The target, a putative gamma-glutamylcyclotransferase from Actinomycetes: MDALAGDDRPPGPADPAGATRCEPDGLFVYGTLRFPEVLQALLGRVPELEPARAVGWRVKALPGVVYPGLVADPGGVADGLLMTGLSEAERRLLDAYEGESYEPRRMALDDGRRAWTYVWKGRTEPDDWNPARFAERDLPAYLDQWRP

The starting design, a 93-residue minibinder: MEEAYEEFLELAREEPYSLEDLLKYPARFIVVLGRILRKLKKKTGSEEIVKRVFEYFYENVGEFGERAEKVFKSWGSPEELFERALNFPSGAA

The two are predicted to dock like this:
């Protein structure tokens, strides 16, 4: 395993004495999905979100678009949120929202928790993506693309 | 084209949201529609066929109810909705 984020194996089965499975891992979000306005528009609700951080990753600006991509970077840190409590249908919707340019992968957060995330497959800009700048400059127009 | 439209409908039935649910949330509908259209494009190999299938769906959406037709057509022209759905920018986690 290189310096990529953590263990990518699924959670193990319950102990032999019981049939209990752990809940599925949460979803680490770092870009447009970190914003309640986007979640409200897609899901009709805002799932539980809490601050989260992943070492060995970086959130990069992408050529020609306002949204970011997560890539492996041994010296990097990705700040984001851990989203929990998604239904299977909601998870499928977010997979569709991300499309084919992102690959779902399991990762480890800096506090030892495991999570799913969406890893960017394409080219990136040299610059890191700035969520505060996106919120101030791009988010209103980004949301407008969904209005009737 | 009739076969492609039936495939479109089958792909739509595989989605876990009712039409009523999708009409309530335009962003959700555009994302789900985009997934269906891209799958259809893969199966047919032709964006032109996919466009014609969508145009037929748009023109006949009233068969799914008067409310569905009123709401859906208020969102834009068939050309605008097709482009929006097929080319919806990935919003990255």

The site has two parts. Binder helix 3 lies against a helical surface formed by target Ala41, Leu42, Leu43, Leu93, Ala96, Tyr97 and Trp146. The binder's C-terminal tail reaches target Tyr30, Gly31 and Thr32, making backbone hydrogen bonds amid target Tyr67, Tyr102 and Tyr118.

All structures and binding effects here are computed, not measured. Each mutant is built on and compared with the reference, the best design so far.

## Mutant 1: L9F/R28K

Predicted affinity is maintained after L9F/R28K, so the starting design remains the reference. Binder Arg28 hydrogen-bonds to the backbone of target Leu42 and Leu43, whereas lysine keeps only the contact with target Leu93. New contacts from binder Tyr17 and Trp75 may compensate. Binder position 9 lies outside the interface.

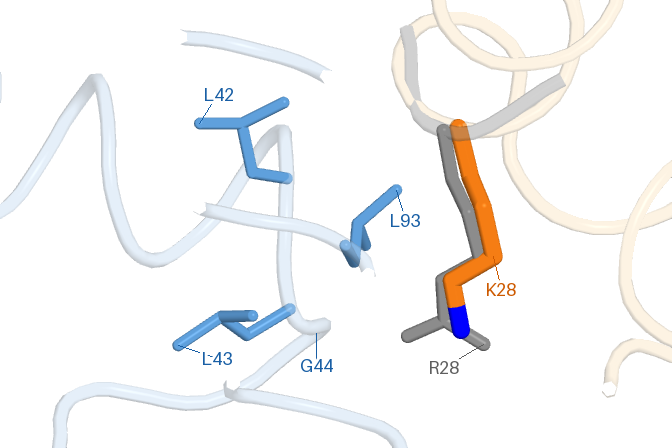
R28K beside target Leu42, Leu43 and Leu93, with the old side chain gray, the new one orange and target residues blue. Each close-up shows one of several predicted models, with close polar atoms joined by dashes; only those that persist from model to model count as bonds in the text.

## Mutant 2: Y25N

Y25N matches the reference in predicted binding and is not kept. This binder loop residue gives up packing against target Gly44 for a hydrogen bond to the backbone of target Ala41, apparently an even trade.

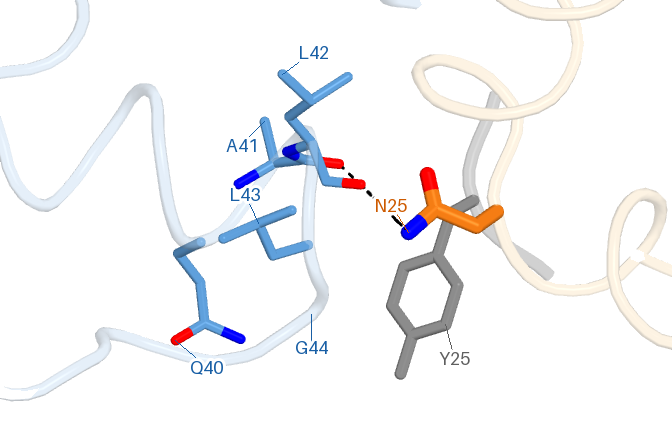
Y25N with target Ala41 and Gly44.

## Mutant 3: R35W/W75Y/S90W

R35W/W75Y/S90W appears to leave predicted affinity higher, and becomes the reference. Binder Trp35 still rests on target Ala96, shedding both a hydrogen bond to target Arg92 and a positive charge beside it. Binder Tyr75 retains contact with target Pro148. Binder Trp90 only grazes target Tyr67, losing serine's contacts with target Glu98 and Tyr102. Relief of charge repulsion is plausible, but no substitution is isolated.

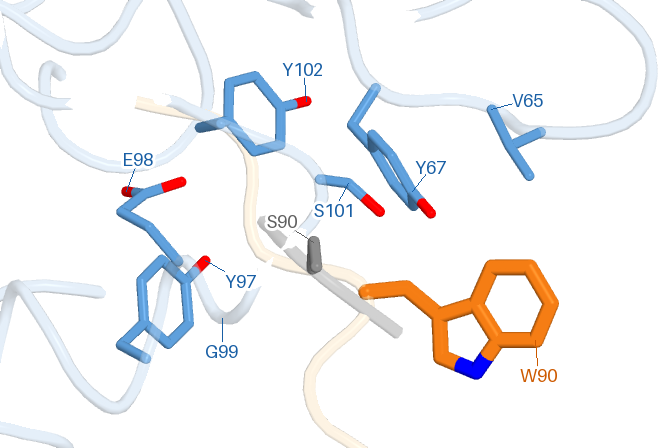
S90W with target Tyr67, Glu98 and Tyr102.

## Mutant 4: R28M/A93I

On this prediction, R28M/A93I would make binding no different, and the reference stands. Binder Met28 replaces arginine's hydrogen bonds with purely hydrophobic contact against target Leu42, Leu43 and Leu93. Binder Ile93 preserves its backbone bonds and reaches further, to target Leu27, Val29 and Leu33. Both may be neutral, or their effects may cancel.

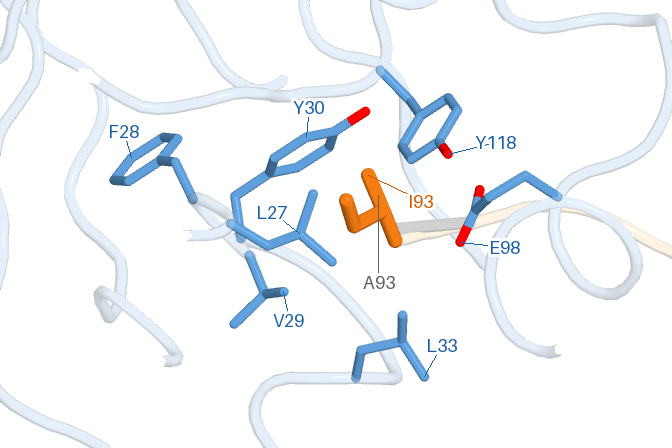
A93I among target Leu27, Val29, Tyr30 and Leu33.

## Mutant 5: L19F/W35S

If tested, L19F/W35S is expected to come out ahead of the reference, and both substitutions are carried forward. Binder position 19 has no persistent target contact before or after, and binder Ser35 merely brushes target Ala96, where tryptophan packed. The backbone of binder Gly91 gains a hydrogen bond to target Tyr142, but binder Lys39 approaches the like-charged target Arg92. These contacts do not clearly explain the gain.

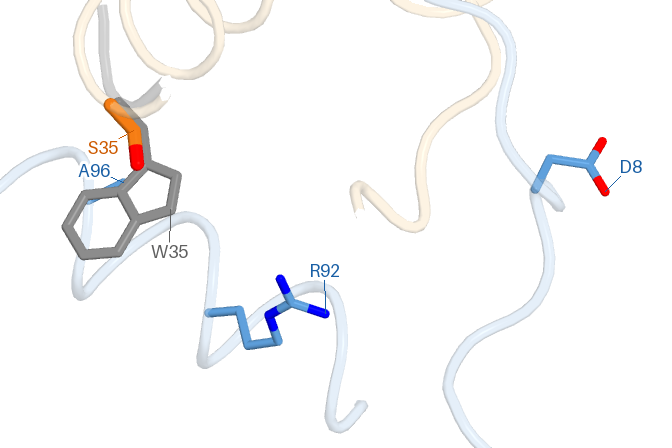
W35S with target Arg92 and Ala96.

## Mutant 6: A27P/G62P/G91F

The A27P/G62P/G91F mutant is predicted to be a far weaker binder than the reference and is dropped. Binder Phe91 leans on target Tyr97 but loses glycine's backbone bonds to target Tyr97 and Tyr142. Binder Pro27 loses touch with target Leu42, and binder position 62 is off the interface. Both prolines fall in helices, which they may distort, so the cause could be shared.

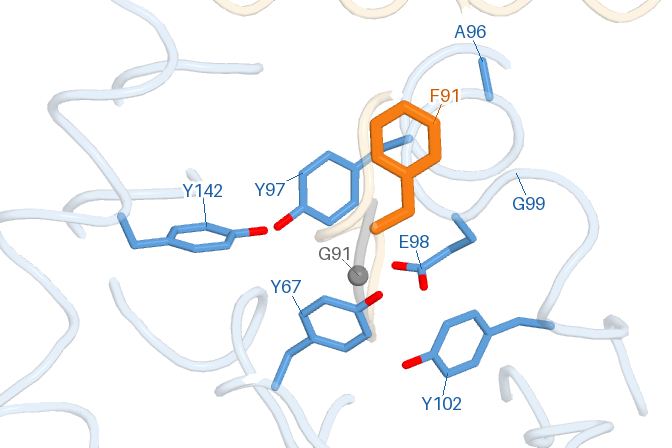
G91F with target Tyr97 and Tyr142.

## Mutant 7: F19Y/A92P

Predicted affinity decreases after F19Y/A92P, and neither is kept. Binder Pro92 preserves the hydrogen bonds to target Thr32 but loses alanine's contact with target Pro68. Binder Tyr19, like phenylalanine, does not engage the target. The proline may constrain the tail, or the added hydroxyl may disturb the binder's own packing.

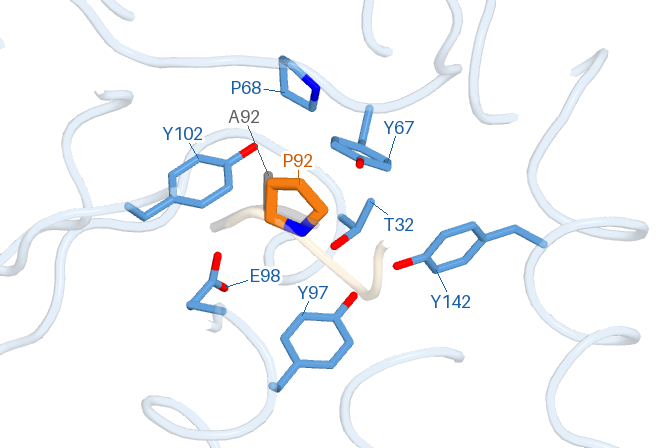
A92P with target Thr32, Tyr67, Pro68 and Tyr102.

## Mutant 8: K42R

K42R matches the reference in modelled binding and is not adopted. Lysine and arginine both form a salt bridge from binder helix 3 to target Glu100, suggesting that either positive side chain serves.

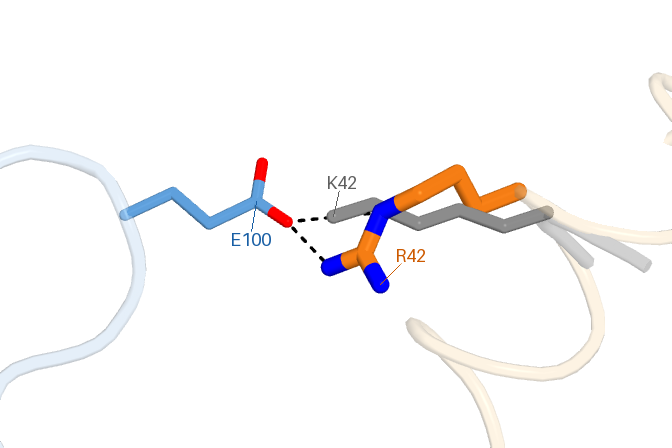
K42R with target Glu100.

## Mutant 9: Y17H/F19Y/F57L

Y17H/F19Y/F57L seems to leave computed affinity lower, so the reference holds. Binder Tyr17 lies against target Ala89 and Leu93, a hydrophobic contact that the smaller, more polar histidine does not sustain. Binder positions 19 and 57 make no lasting target contact, though they could contribute through the fold.

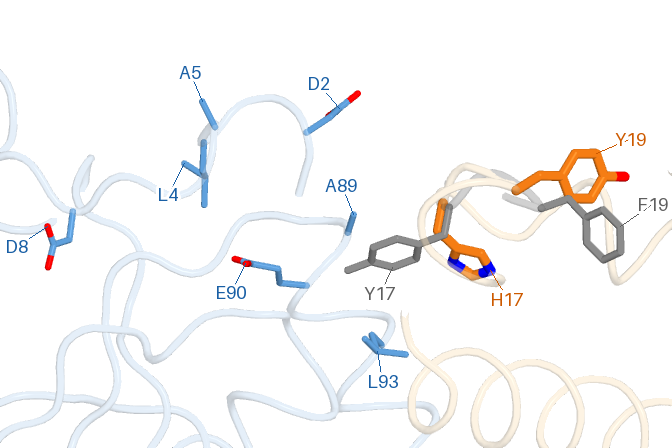
Y17H and F19Y with target Ala89, Glu90 and Leu93.

## Mutant 10: F19Y/G91I

As modelled, F19Y/G91I would make binding much weaker, and it is discarded. Binder Tyr19 again stays off the target. Binder Ile91 contacts target Thr32, Tyr67, Tyr97 and Tyr142, but glycine's backbone hydrogen bonds disappear. Added packing may be a poor exchange for them, although F19Y could share the responsibility.

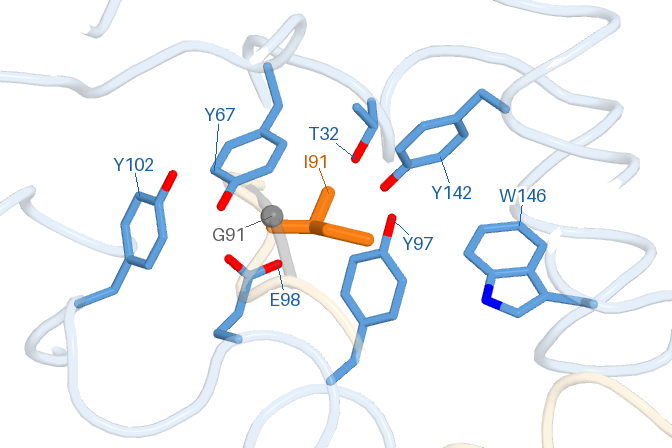
G91I among target Thr32, Tyr67, Tyr97 and Tyr142.

## Mutant 11: E15H/S18E/G91I

E15H/S18E/G91I is expected to fall behind the reference if tested, and is not kept. Binder His15 loses glutamate's faint contact with target Arg92, while binder position 18 remains off the interface. Binder Ile91 now sits against target Tyr97 and Glu98, again without the backbone bonds. This loss without F19Y strengthens the suspicion that glycine matters.

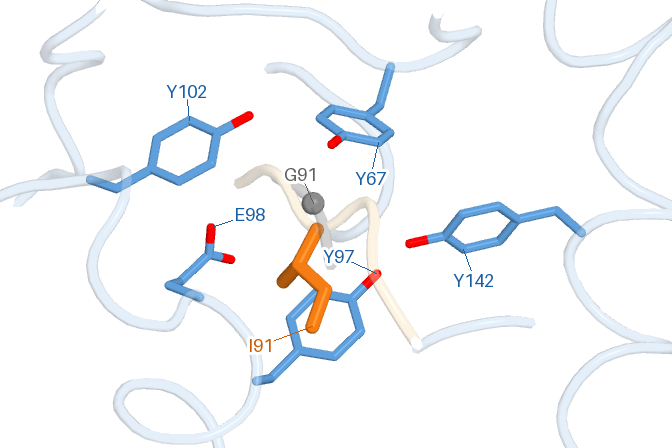
G91I with target Tyr97, Glu98 and Tyr142.

## Mutant 12: F8M/A27E/A93S

Set against the reference, F8M/A27E/A93S is a weaker predicted binder and is dropped. Binder Glu27 gains a salt bridge to target Arg147 but loses target Leu42. Binder Ser93 loses the backbone bond to target Gly31 and the packing against target Tyr118. Polar side chains may suit these largely hydrophobic spots poorly. Binder position 8 is outside the interface.

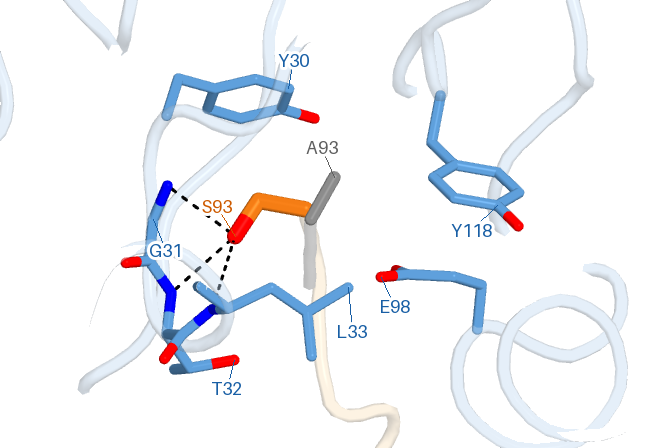
A93S with target Tyr30, Gly31 and Tyr118.

## Mutant 13: Y17K/R28V/G91F

Computed affinity falls sharply after Y17K/R28V/G91F, leaving the reference unchanged. Binder Lys17 loses target Ala89, and binder Val28 cannot make arginine's hydrogen bonds. Binder Phe91 finds extensive packing, including target Leu33, Leu42 and Trp146, yet forfeits its backbone bonds. The salt bridge from binder Lys42 to target Glu100 also goes, so several losses may add up.

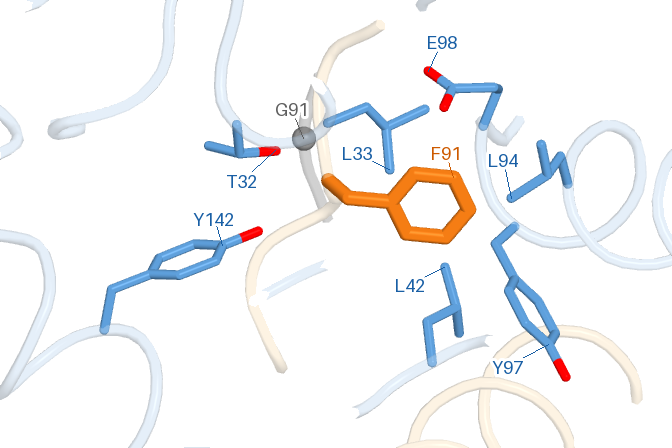
G91F among target Leu33, Leu42, Leu94 and Tyr97.

## Mutant 14: P16R/P26W/W90Y

P16R/P26W/W90Y underperforms the reference in the prediction and is not kept. Binder Arg16 pairs with target Glu88 but sits near the positive target Arg92. Binder Trp26 extends from target Pro148 to target Trp146 and Arg147. Binder Trp90 lies against target Tyr97 and Trp146 in this reference, and tyrosine swaps the latter for target Glu98 and Gly99. Binder Arg28 and Val31 each lose contact too, perhaps because helix 3 shifts.

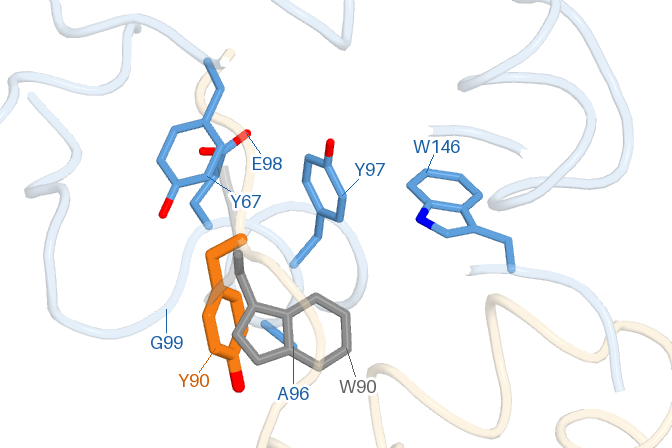
W90Y with target Tyr67, Tyr97, Glu98 and Trp146.

## Mutant 15: Y25N

On this background, Y25N appears to leave predicted affinity higher, and it joins the reference. Binder Asn25 gives up tyrosine's contact with target Gly44 and forms no stable replacement. Binder Lys39 moves away from target Arg92, but that also happens in losing mutants, so the contacts leave the gain unexplained. The same substitution is neutral in mutant 2, suggesting that context matters.

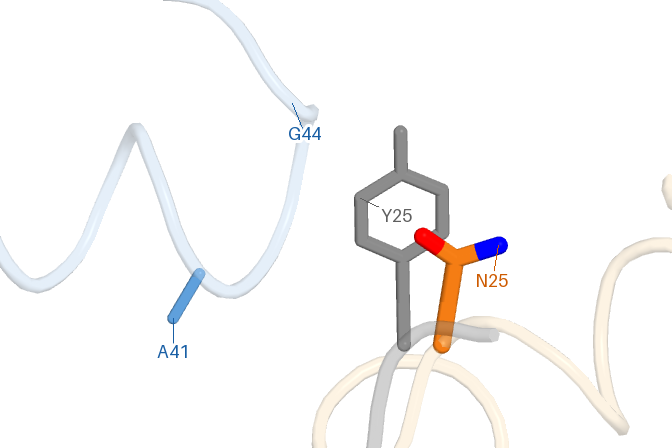
Y25N beside target Ala41 and Gly44.

## Mutant 16: S18T/F64Y/G91I

By this prediction, S18T/F64Y/G91I would make binding far weaker, and it is discarded. Binder positions 18 and 64 do not engage the target. Binder Ile91 contacts target Thr32 and nearby tyrosines but loses the backbone bond to target Tyr142, making it the likeliest cause. Glycine may permit a backbone conformation that bulkier residues resist.

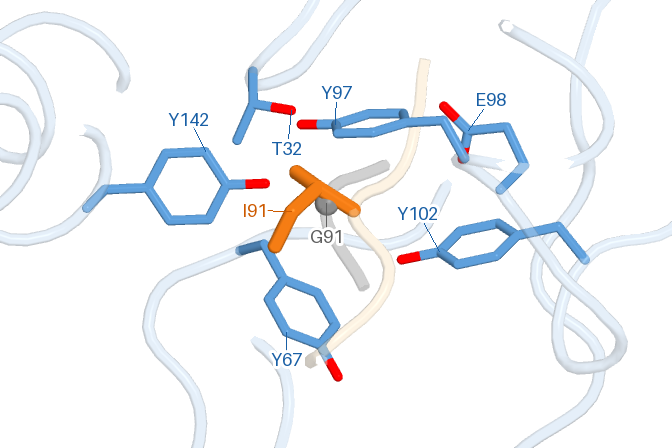
G91I with target Thr32, Tyr67, Tyr97 and Tyr142.

## Mutant 17: L9F

L9F is expected to test level with the reference and is not adopted. Neither side chain at this position in binder helix 1 holds a target contact, consistent with the neutral result.

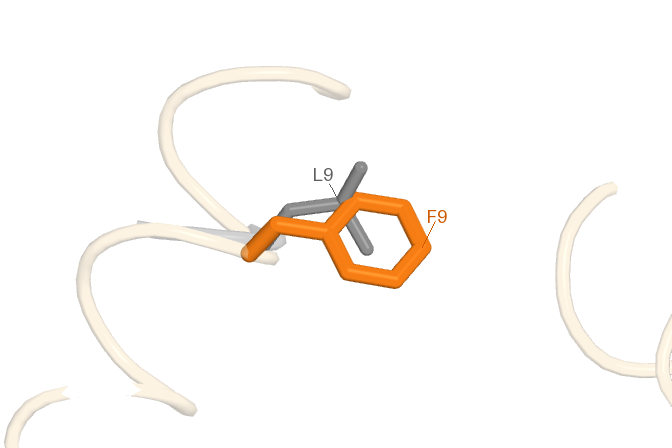
L9F, with no target residue near enough to draw.

## The final design

The best design is mutant 15, which carries L19F/Y25N/R35S/W75Y/S90W relative to the start. It is predicted to bind far better than the starting design, with a confidently modelled interface.

Its sequence: MEEAYEEFLELAREEPYSFEDLLKNPARFIVVLGSILRKLKKKTGSEEIVKRVFEYFYENVGEFGERAEKVFKSYGSPEELFERALNFPWGAA

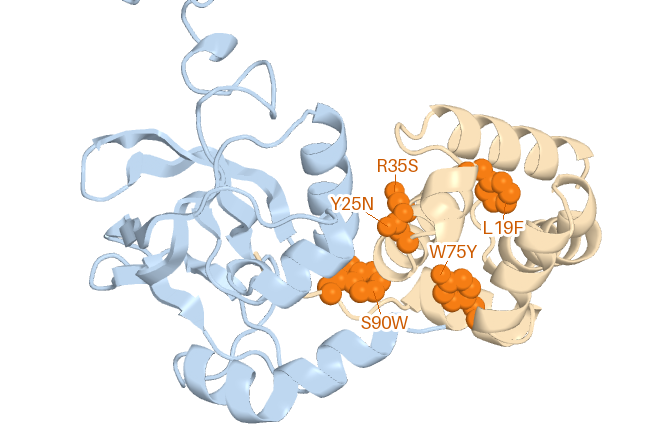
The final complex, with the target pale blue, the binder pale orange and side chains that differ from the start as orange spheres.

## What this target wants

The predictions favor a binder tail that binds through its backbone: Trp90 to target Tyr67, Gly91 to target Tyr142, Ala92 to target Thr32, and Ala93 to target Tyr30, Gly31 and Glu98. Glycine at binder position 91 is the clearest preference. Every mutant with isoleucine or phenylalanine there loses predicted affinity, usually heavily, although each carries other substitutions. Alanine is the safest choice at binder positions 92 and 93, with isoleucine apparently tolerated at 93.

On the helical surface, the models favor hydrophobic contact from binder Pro16, Tyr17, Pro26, Ala27, Val31, Tyr75 and Phe88. Binder Arg28 and Arg84 add hydrogen bonds to the target backbone, though lysine or methionine seems acceptable at 28, and either lysine or arginine at binder position 42 pairs with target Glu100. The favored designs leave binder position 35 uncharged beside target Arg92. Binder Phe19 and Asn25 accompany predicted gains without steady target contacts.

Besides bulk at binder position 91, the predictions tentatively argue against new helical prolines, added positive charge near target Arg92, tyrosine at binder position 19, and more polar replacements at binder positions 17, 27 and 93. Extra packing alone is no promise of better predicted binding, particularly when it costs the tail its hydrogen bonds.